# A nanobody against an Acidimicrobiia cupin

The target is a cupin from an unclassified member of the Acidimicrobiia, and the sequence used here may be one domain of the protein. The binding site is built mainly from strands, with neighbouring loops and a short helical stretch.

Target sequence: MSGAMSKNPEIAGEKKDVPFATQFTVDMPSGSVTKGILQPGWKWSTHIKPMIGGELCQAPHFGVVIEGSLTILQDGVETICNAGDVLHATPGHDAWVNGNQTVVMYEFAQTNLFAHKK

The binder is a 122-residue nanobody (VHH), numbered sequentially along its chain rather than by an antibody scheme.

Starting nanobody: QVQLVESGGGSVQAGGSLRLSCAASGSSIRGYYMGWYRQAPGKQRELVAAIFGGTYTNYADFVKGRFTISRDNAKNTVYLQMNSLKPEDTAVYYCKADQVFITGNPDEYRYWGQGTQVTVSS

The predicted pose of the binder on its target:
């Protein structure tokens, strides 16, 4: 599709409800974008791990935090991601919401780098 | 790498029941956000029901308690029990396997079945 496009994920997106979090995903021409809303007290190892198994989250992350504060723990190192920060995480981590503020964040999944399957 | 095959569709009179099955192969569906979607001619595909983990379920408002999603991880299969069917439930029903908290090529983490036709006569 040529030209400009906009979609509000909470209106046009696919909603996925999980413990202590909701995700809204929109497909755009260049990839997909997921808005995540994570409640205070959310922690991957507490709320997601029991549902899917494994020891650590194996999902890569590339995104931006809009509201709140999130810690990513990987290889013994805590990285704090505050509102306005761009975050990047490789597989093999835990993560949790800091404090009593809801985290709102956007994550991006582009197809251009991964579309060349070799 | 998940392949999904739906079955159990068919024709039924209004008020009847059908049970759809979605058999998965290639990988275990444990840990996937599994869903049933439907698409009627000329309409956009819409969520019917979803299940995450063993018992965390979500239903579209139009379901109104008539459908139940369930999963059997040992058989690597997801089911949709559809009761009290109405003519407006006529559609192709698709099974979807999806992940949560994923950023990567969407074509590598979202898998669709080919669909099964459900036709409800008045």
């Amino acid at each position: 599709m040529s030209g400009a496009m906009s979609k509000n994920p909470e209106i046009a997106g696919e909603k996925k409800d999980v413990p202590f979090a909701t995700q809204f995903t929109v497909d755009m021409p260049s990839g997909s974008v997921t808005k995540g809303i994570l409640q205070p007290g959310w922690k991957w190892s507490t709320h997601i791990k029991p549902m899917i198994g494994g020891e650590l989250c194996q999902a890569p992350h590339f995104g931006v935090v809009i509201e709140g504060s999130l810690t990513i723990l990987q290889d013994g190192v805590e990285t704090i991601c505050n509102a306005g920060d761009v975050l990047h995480a490789t597989p093999g981590h835990d993560a949790w919401v800091n404090g009593n503020q809801t985290v709102v964040m956007y994550e991006f999944a582009q197809t251009n780098l991964f579309a060349h399957k070799k | 790498q998940v392949q999904l095959v739906e079955s159990g569709g068919g024709s039924v009179q209004a008020g009847g029941s059908l049970r759809l099955s979605c058999a998965a192969s290639g990988s275990s569906i444990r840990g996937y956000y599994m869903g049933w979607y439907r698409q009627a001619p000329g309409k956009q595909r819409e969520l019917v029901a979803a299940i995450f983990g063993g018992t965390y379920t979500n239903y579209a408002d139009f379901v109104k308690g008539r459908f139940t999603i369930s999963r059997d991880n040992a058989k690597n299969t997801v089911y949709l029990q559809m009761n009290s069917l109405k003519p407006e439930d006529t559609a192709v029903y698709y099974c979807k396997a999806d992940q949560v908290f994923i950023t990567g090529n969407p074509d590598e983490y979202r898998y669709w079945g080919q669909g099964t036709q459900v036709t409800v006569s008045s």

Every structure and outcome described here is a computational prediction, and none comes from a laboratory measurement. Each design is compared with the parent sequence, meaning the best one up to that point.

## The target strand around Lys16

Q: What does D98W, in the binder's CDR3, do to the complex?

A: It is predicted to diminish binding severely and is not kept. Binder Asp98 packs against target Lys16 and forms a salt bridge with it, despite lying near the like-charged target Glu14. With tryptophan, the model cannot settle on a reliable binding pose. Lost charge and added bulk are both plausible causes.

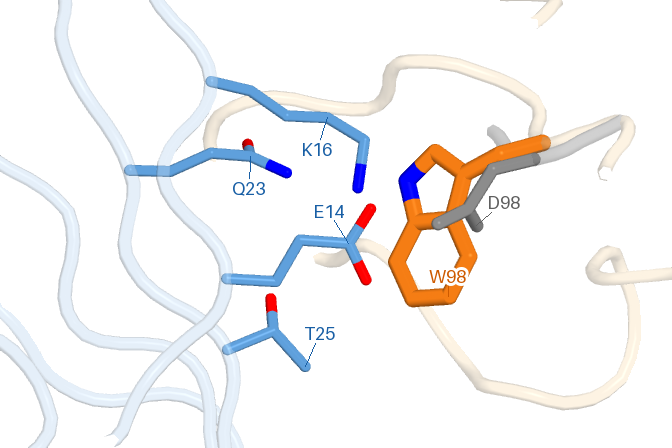
D98W near target Glu14, Lys16, Gln23 and Thr25, with the old side chain gray, the new one orange and target residues blue. Dashes in these pictures mark polar contacts in a single prediction; a bond that most other predictions lack is treated as absent in the text.

Q: How does F52L, in CDR2, fare?

A: The modelled interaction gets stronger, and this design becomes the parent sequence. Binder Phe52 lies against target Val18, Pro19, Met51 and Ile52, whereas leucine keeps only Val18 and Met51. A flexible aliphatic chain may fit this nonpolar patch more comfortably than a rigid ring, though the contacts alone do not explain the gain.

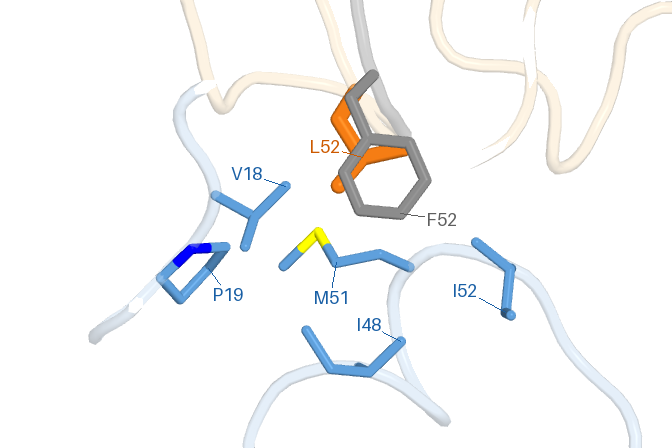
F52L with target Val18, Pro19, Ile48, Met51 and Ile52.

Q: What follows from K96H, at the base of CDR3?

A: The result is a large predicted loss, so lysine stays. Binder Lys96 forms a salt bridge with target Glu14, which the shorter, mostly neutral histidine only grazes. Binder Arg110 picks up a salt bridge to Glu14 and binder Tyr56 meets target Met51, but packing on target Lys16 and Asp17 is reduced. The new pairing apparently cannot replace the old one.

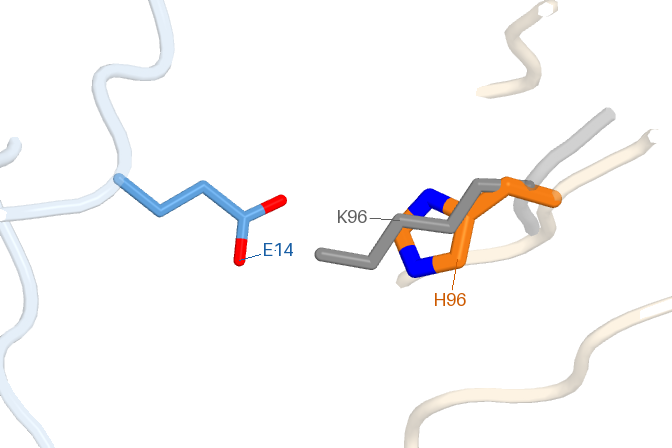
K96H with target Glu14.

## The middle of CDR3

Q: What is the effect of F101Y?

A: It is predicted to destabilize the complex and is dropped. Binder Phe101 nestles among target Val18, Gln23, Leu38, Trp42 and Ile48, and its backbone hydrogen-bonds to Gln23. With tyrosine the pose shifts and the residue retains only its packing on Gln23, while binder Val100 leaves target Lys16 and Val18. This largely nonpolar pocket probably accommodates a hydroxyl poorly.

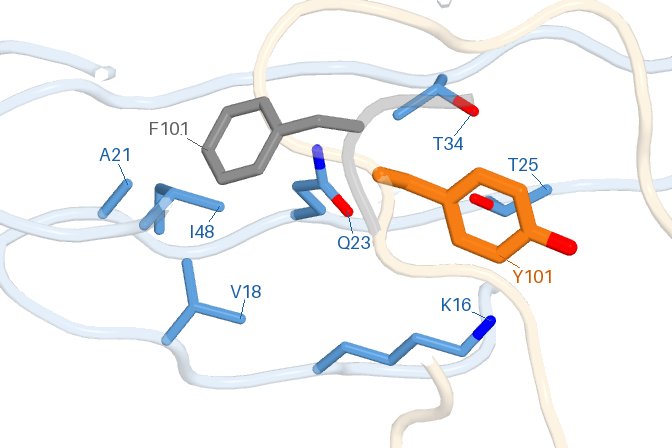
F101Y with target Lys16, Val18, Ala21, Gln23, Thr25, Thr34 and Ile48.

Q: What happens with G104F?

A: The modelled interaction gets weaker, and the parent sequence stands. Binder Gly104 only brushes target Ser32 and Ala109, and phenylalanine does no more than brush target Phe108 and Ala109. Meanwhile binder Val100 loses its packing, and binder Phe101 its backbone hydrogen bond to target Gln23. The large ring seems to disturb the loop without finding a pocket of its own.

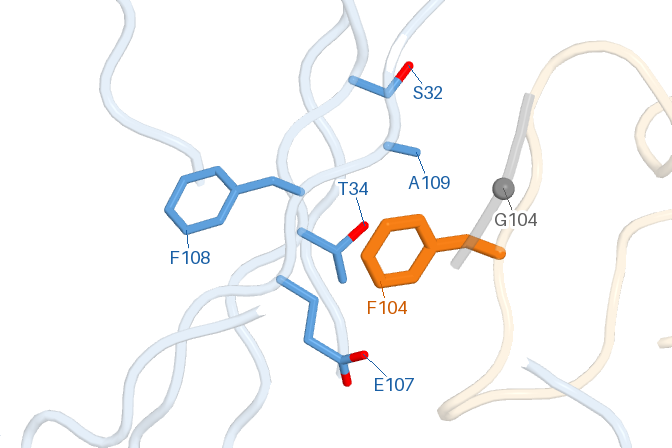
G104F with target Ser32, Thr34, Glu107, Phe108 and Ala109, the old binder laid onto the new pose.

Q: And G104V, at the same position?

A: Predicted binding is essentially unchanged, so the mutation is not adopted. Valine packs against target Pro60, which glycine does not, yet this brings no clear benefit. The position appears to tolerate a modest side chain better than an aromatic ring.

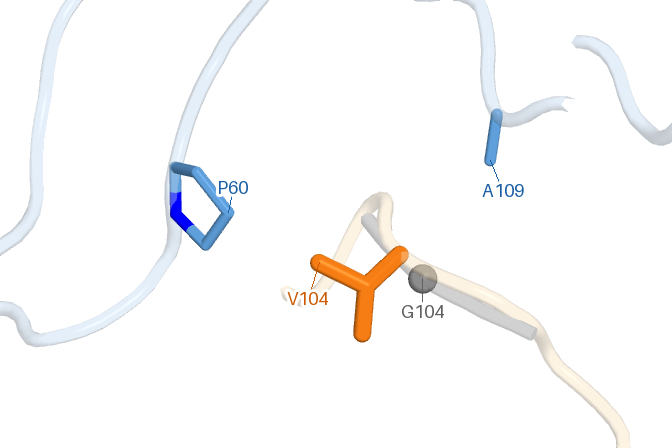
G104V with target Pro60 and Ala109.

## Backbone contacts in CDR2 and CDR3

Q: How does N58D, in CDR2, affect binding?

A: It is computed to be unfavorable, and asparagine remains. Binder Asn58 packs on target Asp17 and hydrogen-bonds to its backbone. Aspartate has a similar shape, but its side chain cannot donate a hydrogen bond, and it puts a negative charge next to Asp17. Repulsion is a likely cause, and binder Tyr33 also loses its hydrogen bond to the Asp17 backbone.

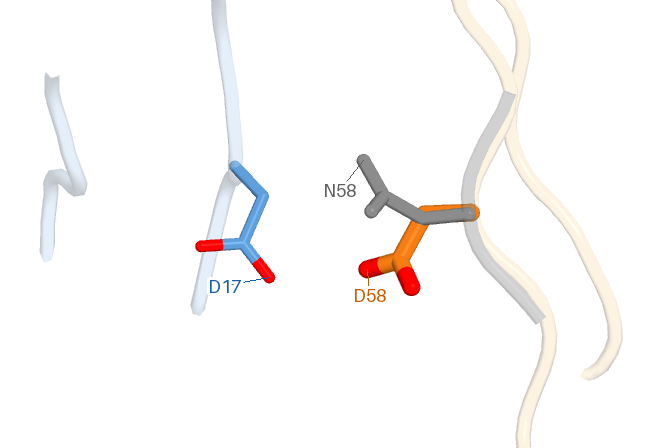
N58D with target Asp17.

Q: What comes of combining Q99L/G104A in CDR3?

A: The pair is predicted to boost binding, and both mutations enter the parent sequence. Binder Leu99 keeps the backbone hydrogen bond that glutamine makes to target Lys16, and binder Ala104 gains a backbone hydrogen bond to target Ser32. Binder Phe101 now reaches target Ala21 and binder Thr103 packs on target Ser32 and Val33, although binder Val100 leaves Lys16.

The loop may be better seated, since alanine restricts the backbone more than glycine does. Neither mutation is tested alone, so the credit cannot be divided.

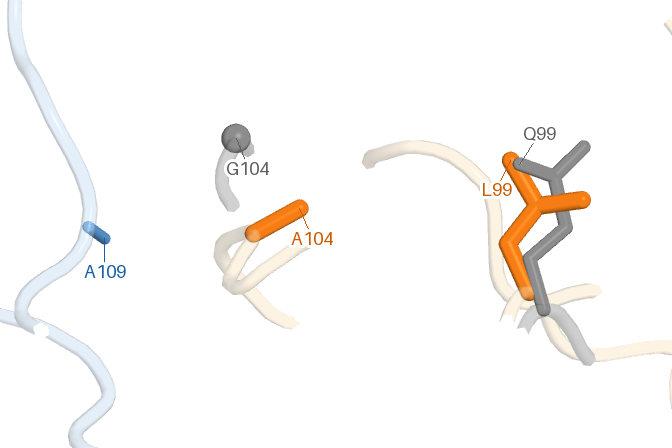
Q99L/G104A with target Ala109.

Q: What about V100L/N105S, also in CDR3?

A: Together they are predicted to destabilize the complex greatly, and neither is kept. Binder Val100 rests on target Val18, whereas leucine meets target Ile48 instead. Binder Asn105 hydrogen-bonds to the backbone of target Ser32, but the shorter serine finds no lasting partner. Hydrogen bonds from binder Tyr33 to target Asp17 and from binder Leu99 to target Lys16 also disappear. Either mutation, or both, could be responsible.

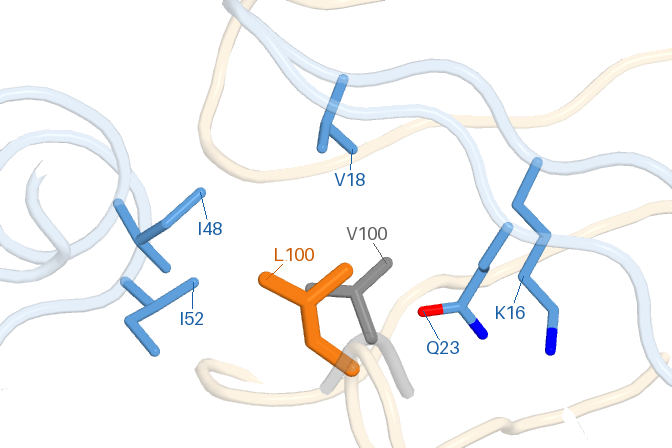
V100L with target Lys16, Val18, Gln23, Ile48 and Ile52.

## The tip of CDR3

Q: Where does T103S leave the design?

A: It brings a predicted loss and is set aside. Binder Thr103 hydrogen-bonds to target Thr34 and packs against target Ser32 to Thr34 and Glu107 to Ala109. Serine engages only Glu107, by packing and a hydrogen bond, and binder Asn105 and Pro106 lose their contacts with target Ser32 and Asp27, respectively. Threonine's methyl group probably fills space here and helps orient the hydroxyl.

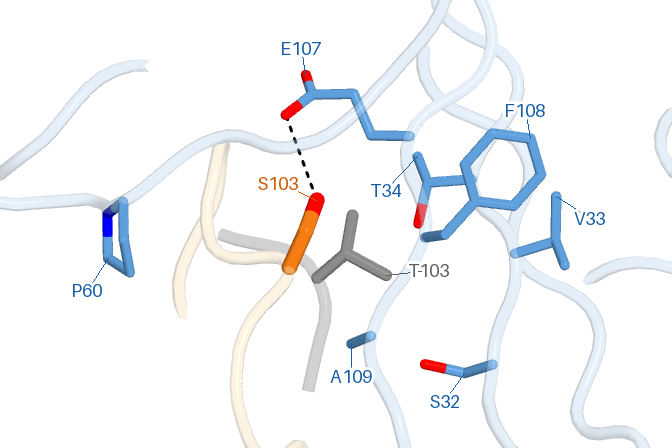
T103S with target Ser32, Val33, Thr34, Pro60, Glu107, Phe108 and Ala109.

Q: What does I102Y do, one position earlier?

A: It is predicted to stabilize the complex and joins the parent sequence. Binder Ile102 packs on target Ala59, and tyrosine extends that contact to target Pro60. Aromatic rings often stack well against proline, so broader coverage of this target loop is a reasonable explanation.

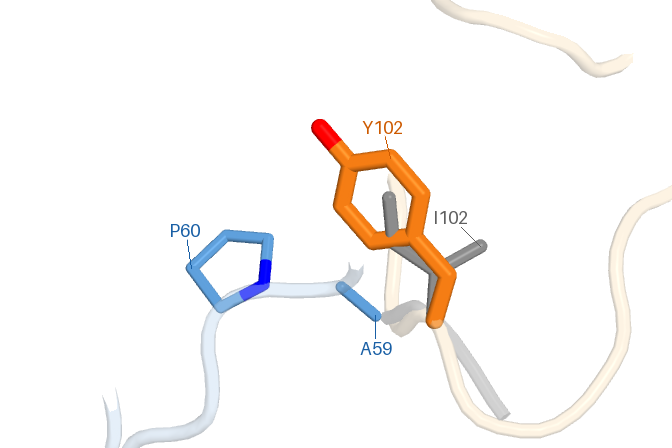
I102Y with target Ala59 and Pro60.

Q: How does the complex respond to T103D?

A: The mutation is predicted to diminish binding, so threonine stays. Aspartate preserves the hydrogen bond to target Thr34, but gives up packing on target Val33, Thr34, Phe108 and Ala109 and places its charge beside target Glu107. As with serine, binder Asn105 and Pro106 lose their contacts with target Ser32 and Asp27. Both variants suggest that threonine's shape matters, with charge repulsion a possible extra cost here.

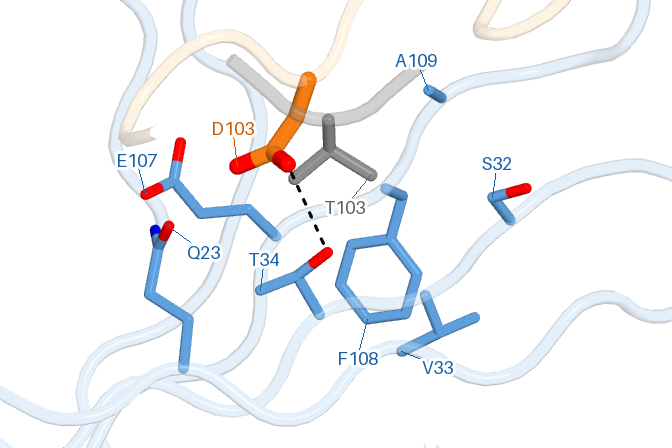
T103D with target Gln23, Ser32, Val33, Thr34, Glu107, Phe108 and Ala109.

## Along the target from Glu14 to Gln23

Q: What is the outcome of L99W, in CDR3?

A: The modelled interaction gets much weaker, and leucine is retained. Binder Leu99 makes a backbone hydrogen bond to target Lys16, while tryptophan merely skims Lys16 and target Ile52. Binder Phe101 also leaves target Ala21, and binder Thr103 loses its packing on target Val33 and its hydrogen bond to target Thr34. Since glutamine and leucine both support the backbone bond, tryptophan's bulk may be pushing the loop out of place.

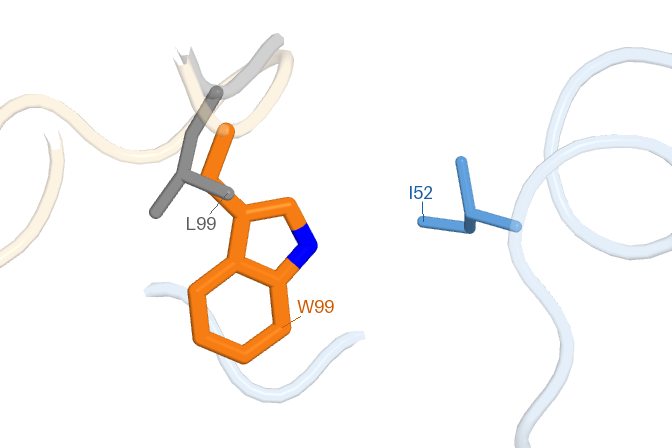
L99W with target Ile52.

Q: What does Y56N, in CDR2, mean for binding?

A: It is computed to be roughly neutral, and the parent sequence is unchanged. Binder Tyr56 packs on target Val18 and Pro19 and hydrogen-bonds to the Val18 backbone. Asparagine bonds to the backbone of target Asp17 instead, while binder Asn58 stops packing on that residue. One backbone bond may substitute for the other, and the ring seems dispensable.

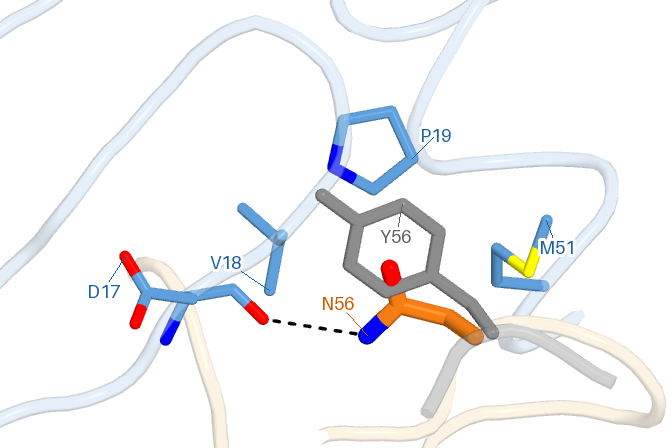
Y56N with target Asp17, Val18, Pro19 and Met51.

Q: How does K96S, in CDR3, turn out?

A: It is computed to be strongly unfavorable and is discarded. The packing and salt bridge between binder Lys96 and target Glu14 vanish, and serine makes no stable contact with the target. Binder Asn58, Val100 and Phe101 lose contacts too. Taken with the histidine design, this suggests that the position needs a long, positively charged side chain.

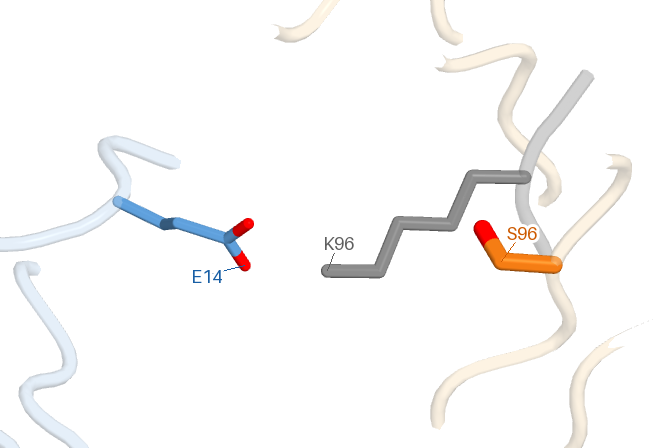
K96S with target Glu14.

Q: What does F101Y do in the current parent sequence?

A: Here it causes a large predicted loss, so phenylalanine stays. Binder Phe101 packs on target Val18, Ala21, Gln23, Trp42 and Ile48, with its backbone bonded to Gln23. Tyrosine gives up all of this and lies against target Ala59, while binder Asn58, Lys96 and Thr103 also lose packing. In both backgrounds, the added hydroxyl appears to keep the ring from seating in its pocket.

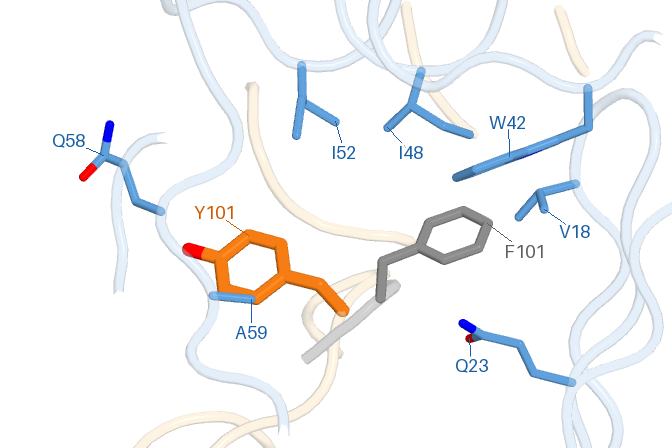
F101Y with target Val18, Gln23, Trp42, Ile48, Ile52, Gln58 and Ala59.

## The whole interface

The best design carries F52L/Q99L/I102Y/G104A. It is predicted to bind far better than the starting nanobody, and its interface is modelled with confidence.

Final nanobody: QVQLVESGGGSVQAGGSLRLSCAASGSSIRGYYMGWYRQAPGKQRELVAAILGGTYTNYADFVKGRFTISRDNAKNTVYLQMNSLKPEDTAVYYCKADLVFYTANPDEYRYWGQGTQVTVSS

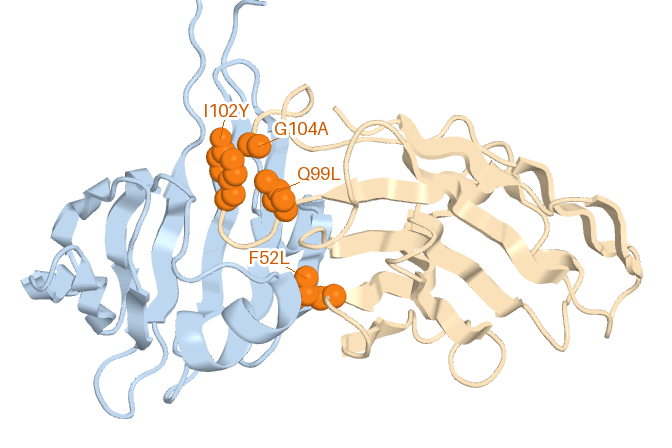
The final complex, with the target pale blue, the binder pale orange and the side chains that differ from the start shown as orange spheres.

Along the target's Glu14 to Val18 strand, the predictions favor complementary charges and backbone hydrogen bonds. Binder Lys96 pairs with target Glu14, binder Asp98 pairs with target Lys16, and a neutral Asn58 on the binder suits target Asp17. Binder position 56 accepts either tyrosine or asparagine.

On the nonpolar surfaces, the predictions favor binder Phe101 in the pocket lined by target Val18, Ala21, Trp42 and Ile48, binder Leu52 against target Val18 and Met51, and binder Tyr102 over target Ala59 and Pro60. Binder Thr103 supplies both packing and a hydrogen bond between the target's Thr34 and Glu107 strands. Binder Leu99 and Ala104 are favored as a pair, and Val100 and Asn105 are best not changed together to leucine and serine.

The predictions argue against large aromatic side chains at binder positions 98, 99 and 104, a hydroxyl on the ring at 101, and shorter, uncharged residues at 96. They also disfavor trimming binder Thr103 to serine, or placing a negative charge beside target Asp17 or Glu107.